User: The target is an IPExxxVDY family protein, with this sequence: MITEIEQETLDIDWFFTDGKYIGFMASGGGKLPNSVAESKEEHQVLVNYFRNLPEVSDVLVNLELDSLLIKTFGSGADERYLENYISMTKKGLYSYDKTVLSNFLDPHYHLVAIPKEPLKLENLPQDILDIISKTRFLNHIENFLEINILEIN

The starting minibinder is: NSELEIVVQKYLKRFKKRIEYLEKVDLDEYTDETYSRRIINKGMMLIRGLKDKKIYKKQSIEFLESLLKYEKVKEYAEEKLKEVKELN

Structure prediction before any mutation:
Amino acid sequence: MITEIEQETLDIDWFFTDGKYIGFMASGGGKLPNSVAESKEEHQVLVNYFRNLPEVSDVLVNLELDSLLIKTFGSGADERYLENYISMTKKGLYSYDKTVLSNFLDPHYHLVAIPKEPLKLENLPQDILDIISKTRFLNHIENFLEINILEIN
Amino acid sequence: NSELEIVVQKYLKRFKKRIEYLEKVDLDEYTDETYSRRIINKGMMLIRGLKDKKIYKKQSIEFLESLLKYEKVKEYAEEKLKEVKELN
Repeated sequence: MITEIEQETLDIDWFFTDGKYIGFMASGGGKLPNSVAESKEEHQVLVNYFRNLPEVSDVLVNLELDSLLIKTFGSGADERYLENYISMTKKGLYSYDKTVLSNFLDPHYHLVAIPKEPLKLENLPQDILDIISKTRFLNHIENFLEINILEIN
Repeated sequence: NSELEIVVQKYLKRFKKRIEYLEKVDLDEYTDETYSRRIINKGMMLIRGLKDKKIYKKQSIEFLESLLKYEKVKEYAEEKLKEVKELN
């Protein structure tokens, strides 16, 4: 189990699906969905899998990102902020970051980048598909610039 | 403004504690690097949000220097220090 101390202290990579596509989240010291936190072993399997995917997709950075970051953090995106999100998005993952860093329980994540050639859930190895399917967003991520993780089972 | 500076310093103190915790835990090298760089980059982004170049330089140096004692982040913090010290 990933403890709440670990969740609050770390900026954890975690993954979810909407049933068709895959999302990457940087937790920013926020509370994880229970399906993510309940097994360190399964979490590490997903991290290792997605971390090792080839970077093959073009990337579209969220056009609203700069205005959101200025409003939230006082400054827009720079190359170093984007680096990890662009890398994961080139692997076919929609990438998100926690919006309110000061509030452990705040459930809002904002879209950072979209893959032009998204990885599909149906194309994952069965063991990866079985794990990530436990962390399911109940709507279609392509329709949202923001994810409320309370809508993730 | 002085209220915003207080809030930023509160976050930086919390981020330093996160780096201190990372020094104690046994994570793989890639995970240590990724998490520590992301924490530092977000800290510097918060300081930049104060929208004052002199404050950015001063507070970024103070923040980064406070991290030099942590072996996992020392090399990255030194790199960022060199960059920041060359501003203006």

Advisor: All structures and binding effects here are computed predictions that only experiments could confirm.

User: What does F15Y/Y35F do to the binder?

Advisor: Its predicted effect is negative. It adds a hydroxyl in helix 1 and removes one in helix 2. Neither design docks reliably, so no contacts explain the result. The starting design remains the parent, the best so far.

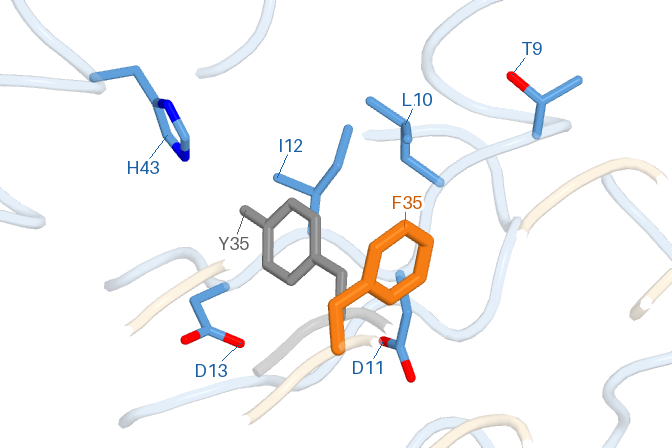
Y35F is shown near target D11, I12 and D13, with the old side chain gray, the new one orange and target residues blue. Here and below, any dashes link polar atoms that lie close in one sampled model; the description keeps to bonds found in a majority of the models.

User: And M45R?

Advisor: The predicted effect is again negative. A hydrophobic side chain in helix 2 becomes charged, but with the binder's placement still uncertain, the cause is unclear.

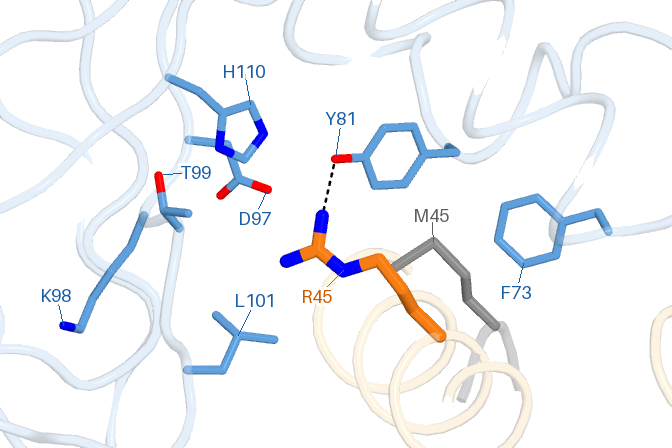
M45R is shown with target F73, Y81 and D97.

User: How does G49N/E83D fare?

Advisor: It too is negative in the predictions. Helix 2 gains an amide side chain and an acid in helix 4 shortens. There is still no dependable binding mode to interpret.

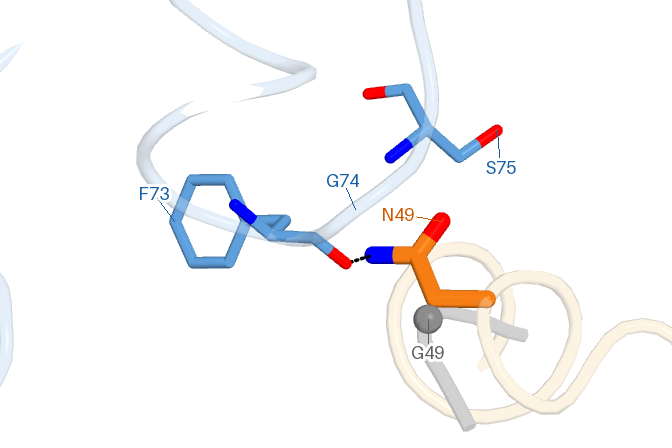
G49N appears beside target F73, G74 and S75.

User: What about T34I?

Advisor: The predicted effect is positive, and this candidate becomes the parent. The binder now has a credible placement, with I34 in helix 2 resting against target N84. Isoleucine is more hydrophobic than threonine and better suited to a helix, either of which may help settle this segment.

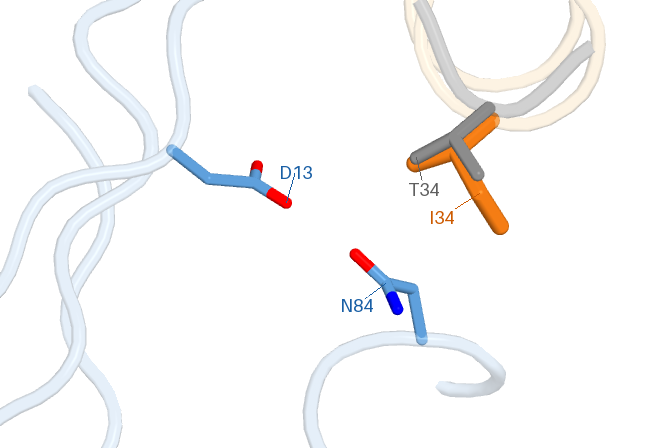
T34I is shown with target D13 and N84.

User: What happens with Y11F/Y35E?

Advisor: This pair has a negative predicted effect, and docking becomes uncertain again. In the parent, binder Y11 touches target S102, while Y35 lies against target D11 and I12 and hydrogen-bonds to the D13 backbone. A glutamate beside those aspartates is plausibly repelled, although Y11F may contribute.

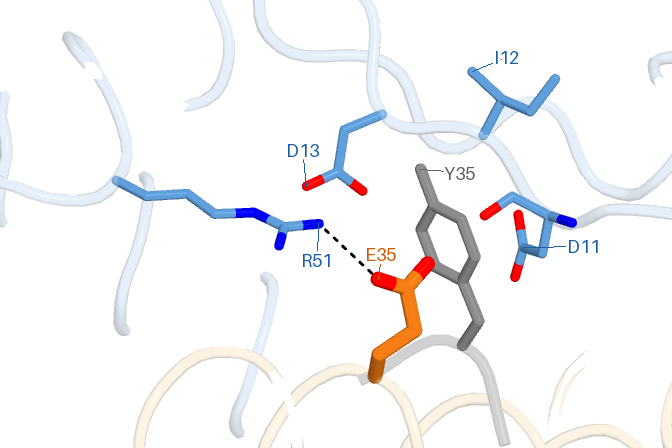
Y35E is shown with target D11, I12, D13 and R51.

User: And L46P/K80R?

Advisor: The predicted effect is strongly positive, making this the parent. In helix 2, proline keeps leucine's contact with target F73. In helix 4, the new arginine packs against target R80, where lysine only brought a like charge close. Flat guanidinium groups can stack despite their charge, which may help.

Elsewhere, binder R37 gains a salt bridge and N41 a hydrogen bond to target E83, and binder Y21 meets target I5. Binder R14 loses its hydrogen bond to the target S102 backbone, and I34 leaves target N84. Proline might reshape the helix, but neither mutation can be credited alone.

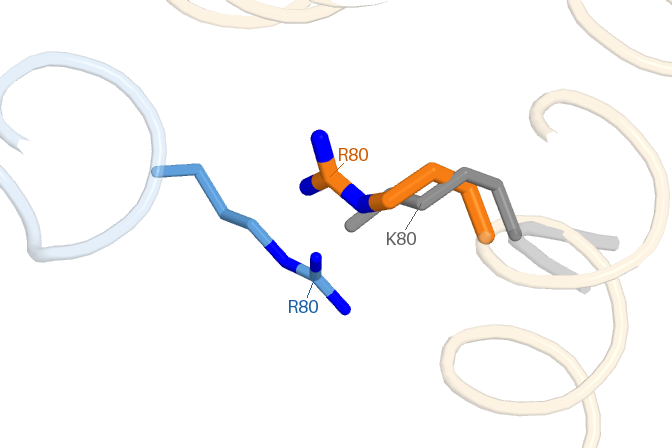
Binder K80R is shown beside target R80.

User: What does R38K do?

Advisor: Its predicted effect is negative. Binder R38, in helix 2, forms salt bridges with target D11 and D13 and hydrogen-bonds to the D11 backbone. Lysine keeps these but loses the packing against target A26 and the hydrogen bond to target N84. The site seems to favor arginine's broad, branched head as well as its charge.

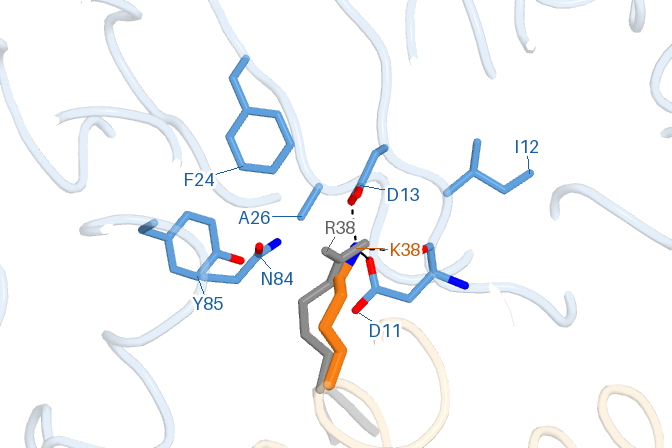
R38K is shown among target D11, D13, A26 and N84.

User: How about Y11V/R18S?

Advisor: The prediction is negative for this helix 1 pair. Valine loses the contact that Y11 makes with target F73 in this parent. Binder R18 lies along target T9 and hydrogen-bonds to the G28 backbone, whereas serine only bonds to the T9 backbone. Lost reach may matter at either position.

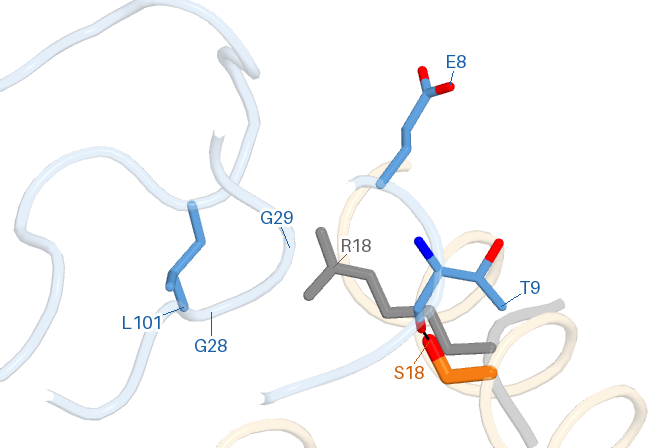
R18S appears with target T9 and G28.

User: And V7E/Y11I?

Advisor: Here the predicted effect is positive, and both mutations carry forward. Position 7 has no lasting target contact before or after, and isoleucine gives up target F73, while binder R14 gains packing against target S102. These contacts do not readily explain the gain. They do show that tyrosine's contact is dispensable, which suggests, without proving, that R18S hurts the previous candidate.

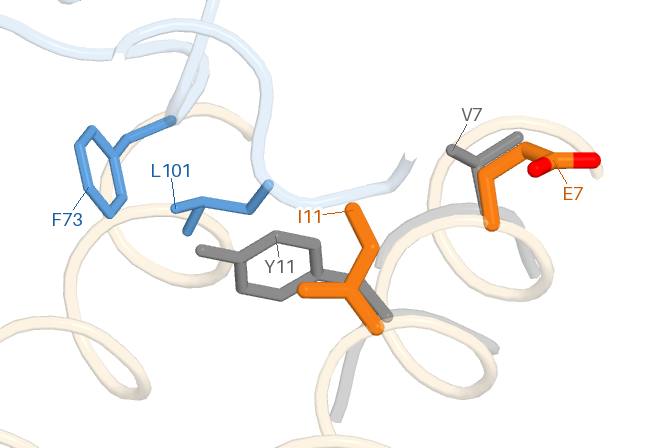
V7E/Y11I is shown with target F73 and L101.

User: What comes of D28Q/M45N?

Advisor: A large negative effect is predicted. Binder D28, in a loop, loses its salt bridge to target R51. Binder M45 nestles against target L69, F73 and Y81, and asparagine trades that packing for an added hydrogen bond to target S75. Binder Y30 and Y35 also rearrange their contacts. A short polar group probably suits that hydrophobic patch poorly, though both mutations may cost something.

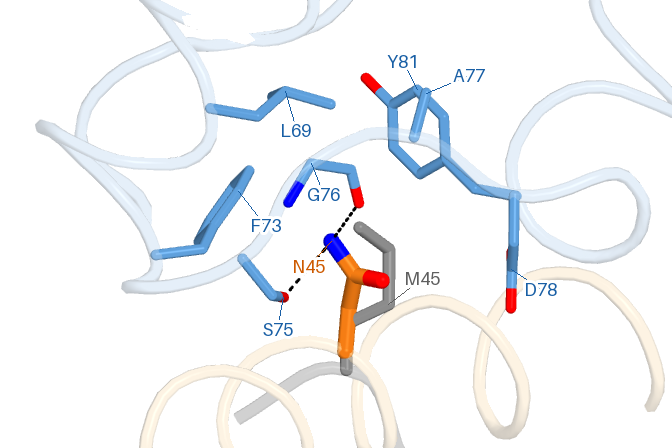
M45N is shown with target L69, F73, S75 and Y81.

User: What about N41T?

Advisor: The predicted effect is essentially neutral, so the parent stays. In helix 2, threonine loses asparagine's hydrogen bonds to target E83 and the target R80 backbone, but touches target Y81 as well as R80. Other contacts shift too, with binder K42 moving its packing from target Y81 to L101. The gains and losses may cancel.

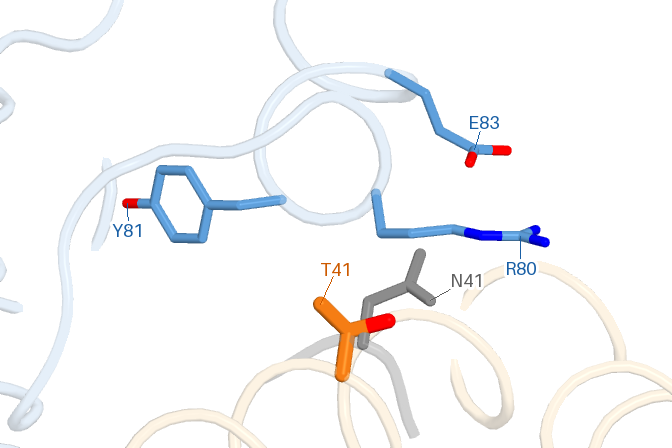
N41T appears beside target R80, Y81 and E83.

User: And D28W?

Advisor: This mutation is negative in the predictions. Tryptophan finds no stable contact to replace the salt bridge with target R51. Binder Y30 also comes away from R51, and Y35 loses its bond to the target D13 backbone. The small acid appears to help hold this region in place.

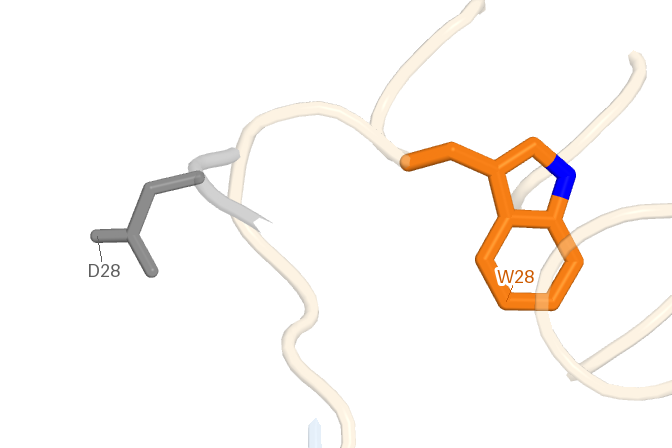
D28W is shown with the old binder laid onto the new pose and no target residue near enough to draw.

User: How does R38K/N41Q fare?

Advisor: Its predicted effect is strongly negative, and the binder shifts on the target. Lysine keeps the salt bridges but loses target A26 and the hydrogen bonds to target N84 and the D11 backbone. Glutamine touches target R80 without asparagine's hydrogen bonds, and binder R37 loses its bridge to target E83. The drop exceeds that of R38K alone on an earlier parent, perhaps because neighboring anchors weaken together.

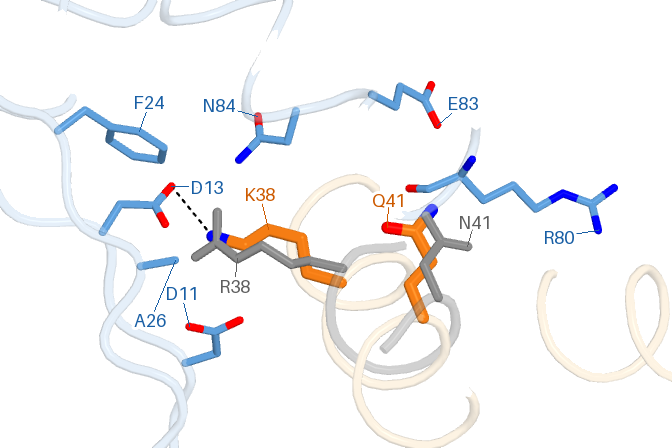
R38K/N41Q is shown with target D11, D13, R80, E83 and N84.

User: What does R14K/F15I do?

Advisor: The predicted effect is negative. In helix 1, lysine still touches target S102 but lacks arginine's hydrogen bond to the target L101 backbone. Isoleucine loses phenylalanine's glancing contact with L101, and binder K42 leaves target Y81. Either mutation could loosen the hold on this target loop.

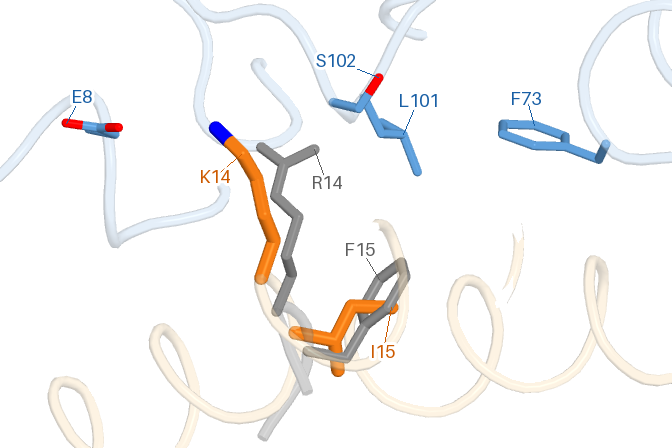
R14K/F15I appears with target L101 and S102.

User: And P46I/R48K?

Advisor: This candidate also comes out negative in the predictions. Isoleucine contacts target F73 as proline does. Lysine stays against target S75 but loses arginine's packing and salt bridge with target D78 and its hydrogen bond to the G76 backbone. That points toward R48K, although replacing proline could also alter helix 2.

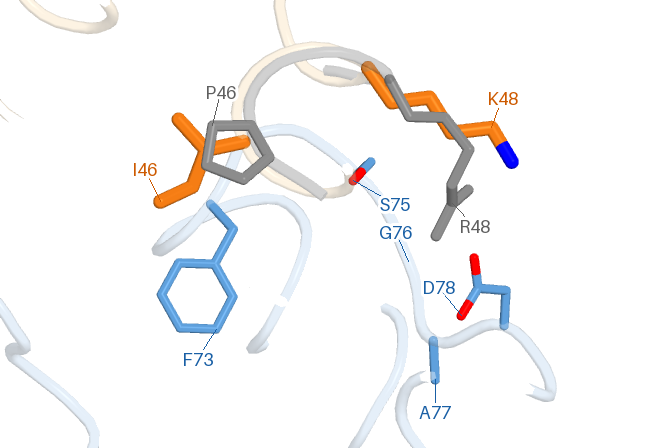
P46I/R48K is shown with target F73, S75, G76 and D78.

User: What about Y30E/N41T?

Advisor: The pair has a negative predicted effect. Binder Y30, early in helix 2, rests against target R51, which glutamate only grazes despite its opposite charge. T41 again trades hydrogen bonds for packing, and new contacts from binder R18, I34 and Y35 apparently do not compensate. Since N41T alone is neutral on this parent, losing the aromatic ring is the likelier cause.

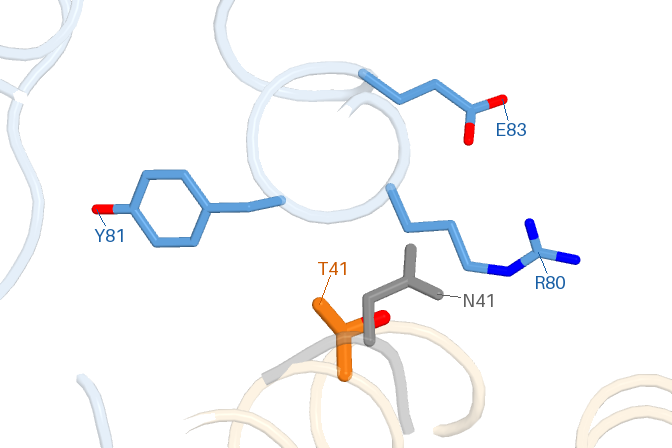
N41T is shown with target R80, Y81 and E83.

User: Which design is best overall?

Advisor: It is the parent carrying V7E/Y11I/T34I/L46P/K80R, with a confidently modelled interface and a strongly positive predicted effect relative to the start. Its sequence is: NSELEIEVQKILKRFKKRIEYLEKVDLDEYTDEIYSRRIINKGMMPIRGLKDKKIYKKQSIEFLESLLKYEKVKEYAEERLKEVKELN

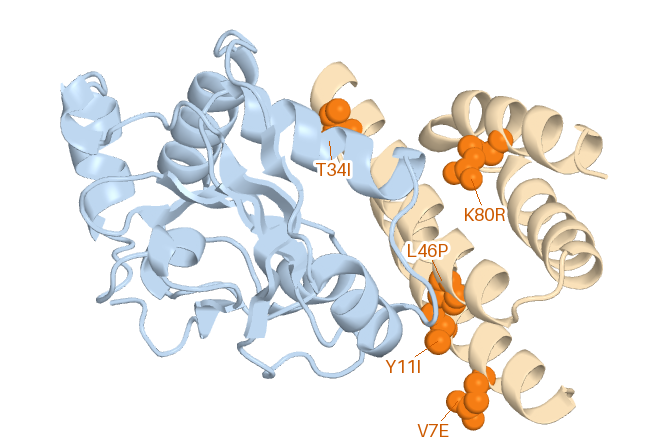
The whole final complex shows the target in pale blue, the binder in pale orange and side chains that differ from the start as orange spheres.

User: What does this target want from a binder?

Advisor: The predictions favor an interface built around helix 2, with basic side chains facing the target's acids. Binder R38 pairs with target D11 and D13, K42 with D11 and D97, R37 with E83, and R48 with D78. Nonpolar binder M45 and P46 cover the patch around target F73, and aromatic Y35 lies over target D11 and I12. Target R51 is best served by an acid at binder position 28 and an aromatic ring at 30.

From helix 1, binder R14 and R18 reach the target backbone, and Y21 packs against target E6, T9 and L10. From helix 4, binder Y76, E79, R80 and E83 surround target R80. Several of these roles rest only on modelled contacts or paired mutations.

Binder position 41 tolerates threonine, and position 11 need not be aromatic. The predictions disfavor lysine at 38 and tryptophan at 28. Less directly, they argue against shortening the arginines at 14, 18 and 48, placing acids at 30 or 35, or putting a polar or charged side chain at 45.